A nanobody against a histidine-containing phosphotransfer domain

We began with a nanobody set against a largely helical face of a histidine-containing phosphotransfer domain-containing protein from Colwelliaceae. All structures and outcomes here were computed, and none was confirmed by experiment.

The target sequence: MSVETEQASHYLDLELLQGYLDSLGKAIVEQMFSLYSQQVEIYLHDIERAQVNDSLADWQEHCHKMKGAAASVGMCKLHGQLKLLEKTAASQQQKAVLLTELKLANGQAMLAFKDWLASH

The starting design: DVQLVESGGGLVQPGGSLRLSCAASGFTSRIPLMSWFRQAPGKEREFIGAIPIASGFTYYADSEKGRFTISRDNSKNTLYLQMNSLRPEDTAVYYCAAIARKSANSPEVYKYWGQGTLVTVSS

This is the structural model for those sequences.
Amino acid sequence: MSVETEQASHYLDLELLQGYLDSLGKAIVEQMFSLYSQQVEIYLHDIERAQVNDSLADWQEHCHKMKGAAASVGMCKLHGQLKLLEKTAASQQQKAVLLTELKLANGQAMLAFKDWLASH
Amino acid sequence: DVQLVESGGGLVQPGGSLRLSCAASGFTSRIPLMSWFRQAPGKEREFIGAIPIASGFTYYADSEKGRFTISRDNSKNTLYLQMNSLRPEDTAVYYCAAIARKSANSPEVYKYWGQGTLVTVSS
């Protein structure tokens, strides 16, 4: 019985990630994580700019992009959160709080991925 | 029921170009990742690159440096490999692969292979 596996499956689609590892090898999966890590900072910056500018169109566009990136690396919890954020009716001020929560959730997903990758 | 079918292989002269296609059918849910591999005579199967359907990112083997481009057409569920500046050492059977669940409710992820398409680069 593995408590670590159950906690990791909360953040990550482990069946998908194992499929990636078996098919492509660890080096490519590391590249997938590295690329996500670089790009997500740009997405979060753009989402923050959209909130500051009160731009619904920019908010939706950049959440959509981050959602696709999260899905591609199997970050299933984060992907689900971004689906809701993309379509939110929240006010500009409420979006500032949501963005803070998104940054925390992204950090949690990345830590889970890094820990999973280190143990495989 | 699930099928990957490569096409576009053939004989091409050194320096030439070729575009391979892989049509995916029978999948009832989105295909998270599609990829290209090749196997030259007497060698192990070699990863070329992969593209997630949900993202615009494309991943290439370290050994692949810019002659090959992978793309997809989501409306046709089709994967492409554009090969330029071909050399005799590119001679191989080229395989399409997919990593996917059979359906949205299936917990298991499987690796699916196409039959391969032969590319021969020779004068």
């Amino acid at each position: 019985m593995s408590v670590e596996t159950e906690q990791a499956s909360h953040y990550l689609d482990l069946e998908l990630l194992q499929g990636y590892l078996d098919s492509l090898g660890k080096a490519i999966v590391e590249q997938m994580f590295s690329l996500y890590s670089q790009q997500v900072e740009i997405y979060l910056h753009d989402i923050e700019r959209a909130q500051v500018n009160d731009s619904l169109a920019d908010w939706q566009e950049h959440c959509h992009k981050m959602k696709g990136a999260a899905a591609s690396v199997g970050m299933c919890k984060l992907h689900g959160q971004l689906k809701l954020l993309e379509k939110t009716a929240a006010s500009q001020q409420q979006k500032a709080v949501l963005l803070t929560e998104l940054k925390l959730a992204n950090g949690q997903a990345m830590l889970a991925f890094k820990d999973w990758l280190a143990s495989h | 029921d699930v099928q990957l079918v490569e096409s576009g292989g053939g004989l091409v002269q050194p320096g030439g170009s070729l575009r391979l296609s892989c049509a995916a059918s029978g999948f009832t849910s989105r295909i998270p990742l599609m990829s290209w591999f090749r196997q030259a005579p007497g060698k192990e199967r070699e990863f070329i690159g992969a593209i997630p359907i949900a993202s615009g990112f494309t991943y290439y083997a370290d050994s692949e440096k810019g002659r090959f481009t992978i793309s997809r057409d989501n409306s046709k569920n089709t994967l492409y490999l554009q090969m330029n500046s071909l050399r005799p050492e590119d001679t191989a059977v080229y395989y399409c692969a997919a990593i996917a669940r059979k359906s949205a409710n299936s917990p298991e992820v499987y690796k699916y292979w196409g039959q391969g398409t032969l590319v021969t680069v020779s004068s």

Residues are numbered sequentially along each chain, with no antibody scheme. The binder's CDR1 placed P32 on target L16 and L33 on target Y20 and L24, while framework F47 covered target L24 and I28. From CDR2, P52 met target S72, F57 met target L35 and Q39, and Y59 lay across target Q31, M32 and L35. From CDR3, I99 rested on target G19, Y20 and S23, and V109 on target E15 and L16. Binder R101 formed a salt bridge with target D13, and binder K111 hydrogen-bonded to target S23. Each trial was compared with the best design so far, the parent sequence.

Trial 1. With V to I at position 109, predicted binding stayed about level. Both side chains lay against target E15 and L16, so the extra carbon found no new partner, and binder I99 lost touch with target G19. V109 was kept.

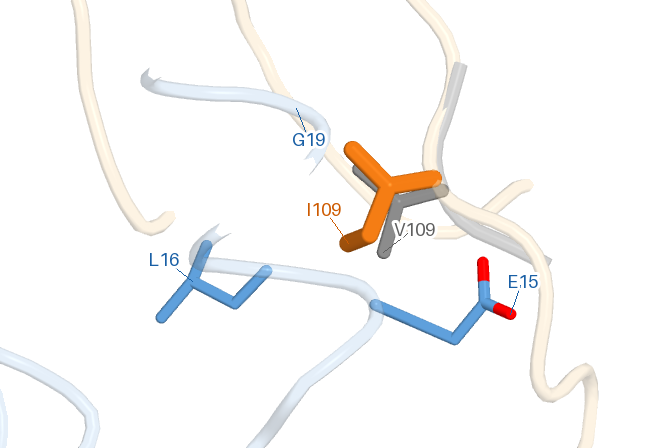
V to I at position 109 near target E15, L16 and G19, with the old side chain gray, the new one orange and target residues blue. Each close-up shows one of several predicted models, with close polar atoms joined by dashes; only those that persist from model to model count as bonds in the text.

Trial 2. The effect of R to G at position 101 was a large drop in predicted target engagement. Glycine had no side chain to pair with target D13, a plausible cause, although the variant could not be placed reliably. The parent sequence stood.

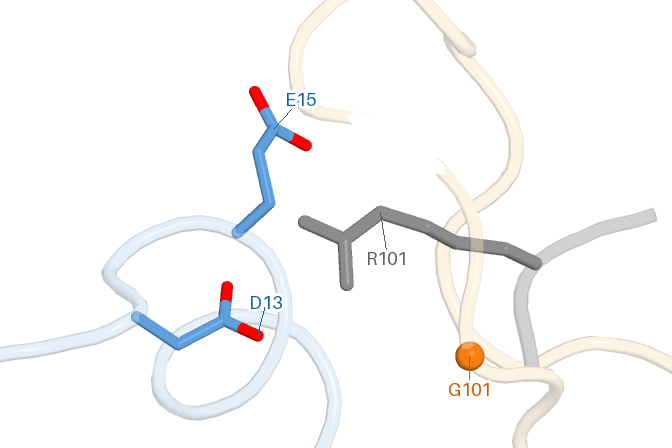
R to G at position 101, laid onto the parent's pose, with target D13 and E15.

Trial 3. The variant with R to M at position 101 was judged far worse in predicted binding and was dropped. Again no dependable pose emerged. Methionine offered length without charge or a hydrogen-bond donor, which suggested that target D13 needed a polar partner.

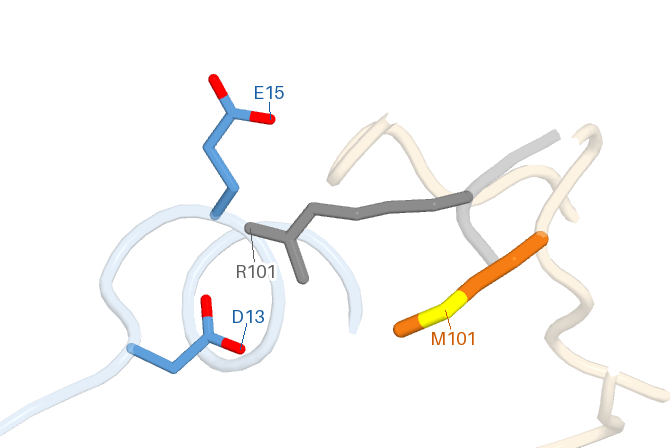
R to M at position 101, with target D13 and E15.

Trial 4. Carrying I to W at position 99, the nanobody was predicted to be a far weaker binder. Isoleucine had fitted against the target helix at G19, Y20 and S23. The indole may have been too bulky there, but its placement was uncertain. I99 stayed.

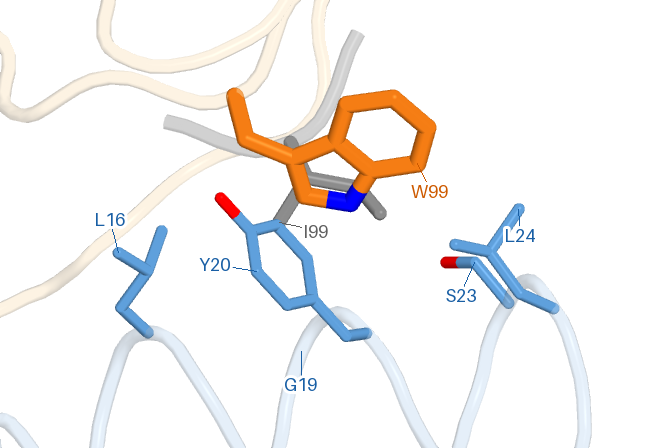
I to W at position 99, among target L16, G19, Y20, S23 and L24.

Trial 5. Under F to T at position 57 and Y to G at position 59, modelled affinity moved sharply downward. The pair stripped CDR2 of the rings covering target Q31, M32, L35 and Q39, and no convincing complex remained. Lost packing was the likely cause, though the substitutions could not be assessed separately. Neither was kept.

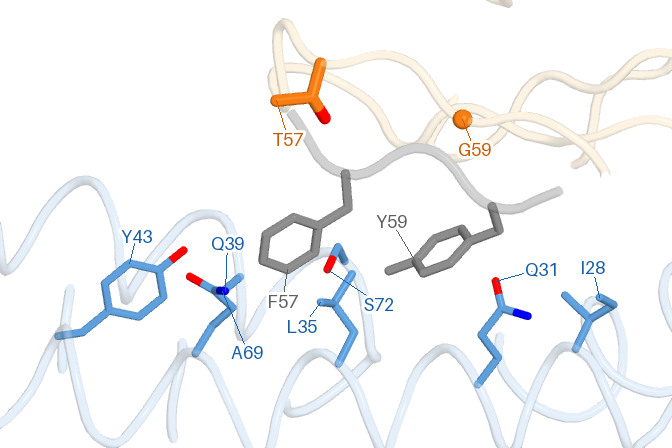
F to T at position 57 and Y to G at position 59, laid onto the parent's pose near target Q31, L35 and Q39.

Trial 6. With F to Y at position 57 and Y to R at position 59 engineered in, the target was expected to find the binder a far looser partner. Both were discarded. A hydroxyl and a charge may have been costly where the old rings met target M32 and L35, but there was no trustworthy pose to check.

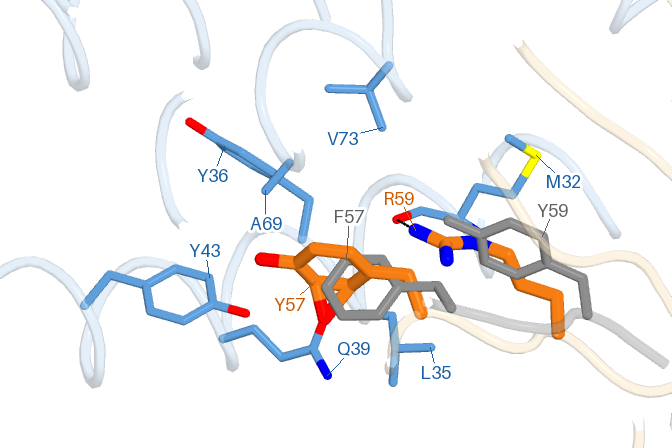
F to Y at position 57 and Y to R at position 59, near target M32, L35, Q39 and Y43.

Trial 7. Given M to E at position 34 and R to Y at position 101, predicted binding rose. Binder Y101 replaced the salt bridge with a hydrogen bond to target D13 and also leaned on that residue, consistent with the need for a polar partner. Position 34, in CDR1, made no lasting target contact before or after, and binder I99 lost target G19. Neither substitution could be credited alone, and both entered the parent sequence.

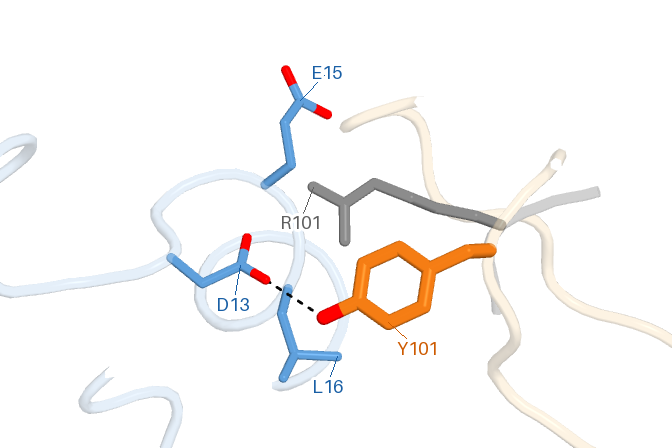
R to Y at position 101, with target D13, E15 and L16.

Trial 8. Y to Q at position 110 improved predicted engagement over the parent sequence. Neither side chain at this CDR3 position held a steady contact with the target, and a contact between binder A50 and target L24 disappeared. The contacts did not explain the gain. Q110 was carried forward.

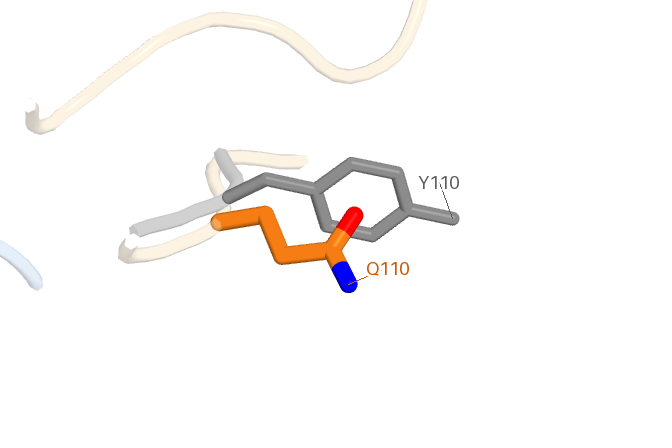
Y to Q at position 110, with no target residue near enough to draw.

Trial 9. The variant with F to Y at position 57 was judged worse in computed binding. Tyrosine still rested on target L35 but exchanged packing on target Q39 for hydrogen bonds to Q39 and Y43, while binder S55 gained hydrogen bonding to target S72. Perhaps these bonds did not repay the cost of taking water from the hydroxyl. F57 remained.

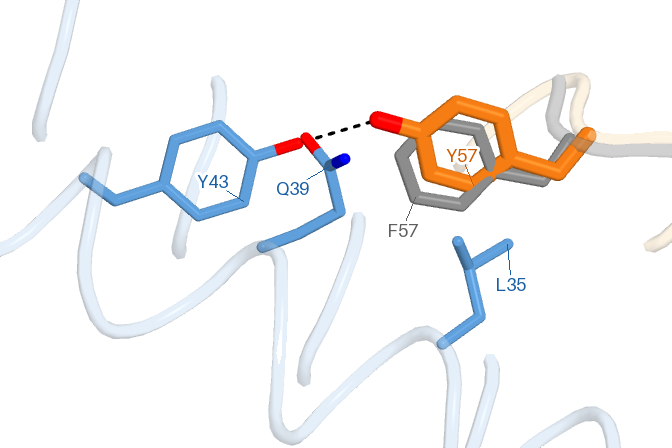
F to Y at position 57, with target L35, Q39 and Y43.

Trial 10. Carrying P to R at position 107, the nanobody was predicted to bind much like the parent sequence. Arginine can pair with glutamate, but this CDR3 residue only grazed target E15, just as proline had. Binder A50 regained target L24 without evident benefit, and P107 was retained.

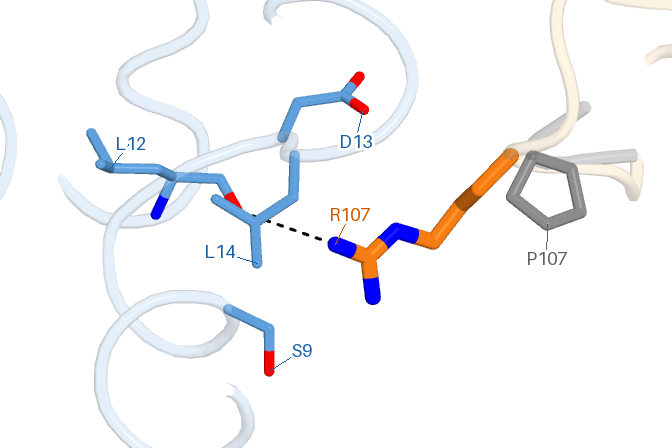
P to R at position 107, with target S9, L12, D13 and L14.

Trial 11. Under L to T at position 33, predicted affinity moved downward. Leucine had spanned target Y20 and L24, whereas the shorter, more polar threonine reached only Y20. Binder A50 picked up target L24, apparently too little to replace the lost hydrophobic packing. L33 stayed.

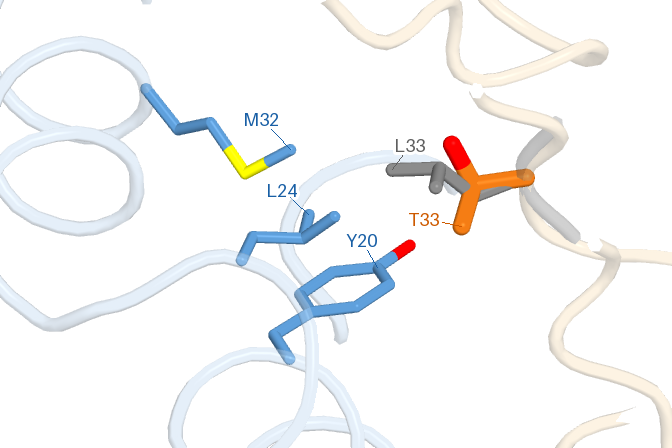
L to T at position 33, with target Y20, L24 and M32.

Trial 12. With P to A at position 52 built in, the target was expected to find the binder a tighter partner. Alanine only brushed target S72, where proline had pressed against it. However, binder S55 now hydrogen-bonded to S72, including through the backbone, and binder F57 reached target A69. Removing the rigid proline may have let CDR2 settle more closely. A52 joined the parent sequence.

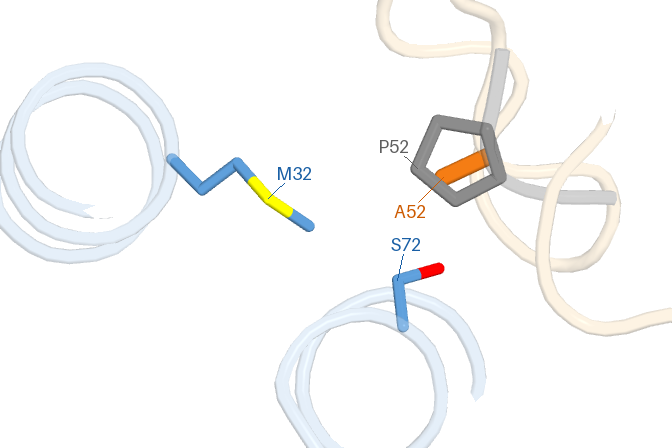
P to A at position 52, with target M32 and S72.

Trial 13. Given T to K at position 58, modelled binding stayed roughly level. Either side chain merely skimmed target Q31 and L35, suggesting that this CDR2 position mattered less than its aromatic neighbors. Binder F57 added a contact with target Y43, but the parent sequence was unchanged.

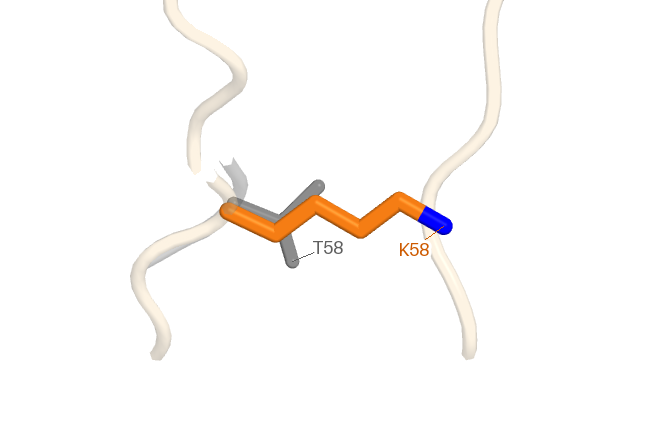
T to K at position 58, with no target residue near enough to draw.

Trial 14. Together, Y to D at position 59 and Y to R at position 101 greatly reduced predicted engagement, and neither was kept. No reliable pose was found. Arginine had paired with target D13 in earlier designs, so suspicion fell on the aspartate, a short, charged replacement for a ring lying on target M32 and L35. The trial did not isolate it, however.

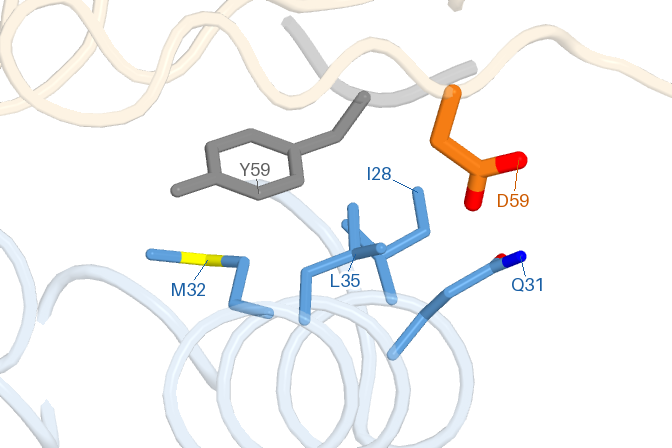
Y to D at position 59, with target I28, Q31, M32 and L35.

Trial 15. The variant with S to D at position 55 and Y to W at position 59 was judged far worse in predicted binding. Binder D55 met target G68 and A69 and still hydrogen-bonded to S72, but the backbone bond was gone. Binder W59 covered the same target residues as tyrosine, yet binder Y60 lost its backbone hydrogen bond to target Q31. A partly buried charge, an oversized ring or both could have been responsible. Both were dropped.

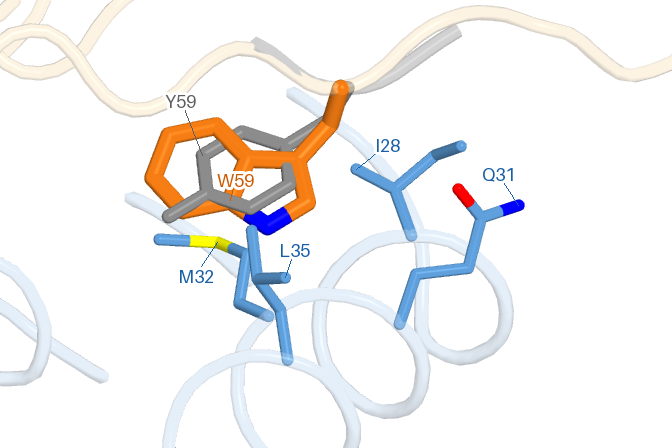
Y to W at position 59, with target I28, Q31, M32 and L35.

Trial 16. Carrying A to S at position 52, the nanobody was predicted to bind about as well as the parent sequence. Serine sat more firmly on target S72, while binder S55 lost its backbone bond to that residue and binder Y59 lost target L35. These shifts may have offset one another, and A52 stayed.

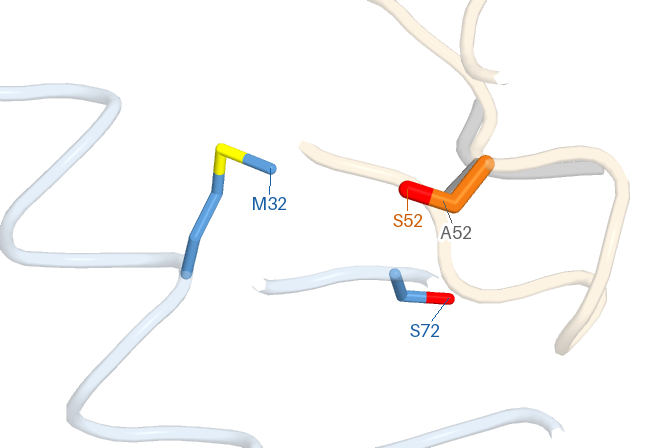
A to S at position 52, with target M32 and S72.

The best design was therefore the one from trial 12, combining M to E at position 34, P to A at position 52, R to Y at position 101 and Y to Q at position 110. It was predicted to bind far better than the start, with a confidently modelled interface.

The final sequence: DVQLVESGGGLVQPGGSLRLSCAASGFTSRIPLESWFRQAPGKEREFIGAIAIASGFTYYADSEKGRFTISRDNSKNTLYLQMNSLRPEDTAVYYCAAIAYKSANSPEVQKYWGQGTLVTVSS

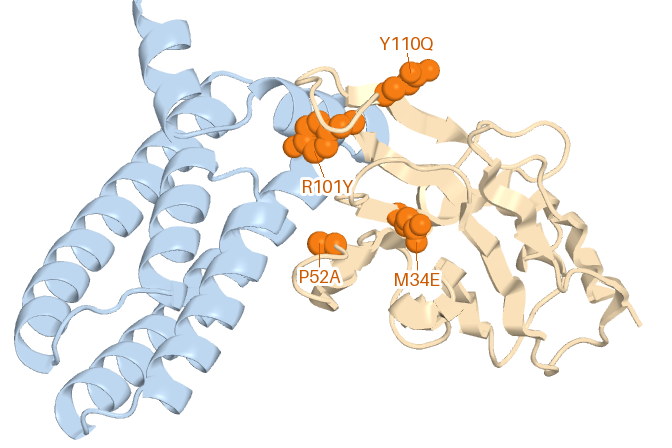
The final complex, with the target pale blue, the binder pale orange and side chains that differ from the start as orange spheres.

So what did this target want from a binder? The predictions favored hydrophobic coverage of its helices: leucine at binder position 33 over target Y20 and L24, isoleucine at 99 against target Y20 and S23, and phenylalanine at 57 with tyrosine at 59 around target L35. Binder P32, F47 and K111 also held contacts but were never varied. At binder position 101, the predictions favored a side chain able to donate a hydrogen bond to target D13, either tyrosine or arginine. Near target S72, they favored a small residue at binder position 52, with S55 supplying hydrogen bonds. They also preferred glutamine at 110, for reasons the contacts did not reveal.

The substitutions tried at binder positions 58, 107 and 109 made little difference. The predictions argued against glycine or methionine at 101, tryptophan at 99, threonine at 33 and an added hydroxyl at 57. They also favored leaving binder Y59 alone, since every variant that replaced it fared far worse, though always alongside a second substitution.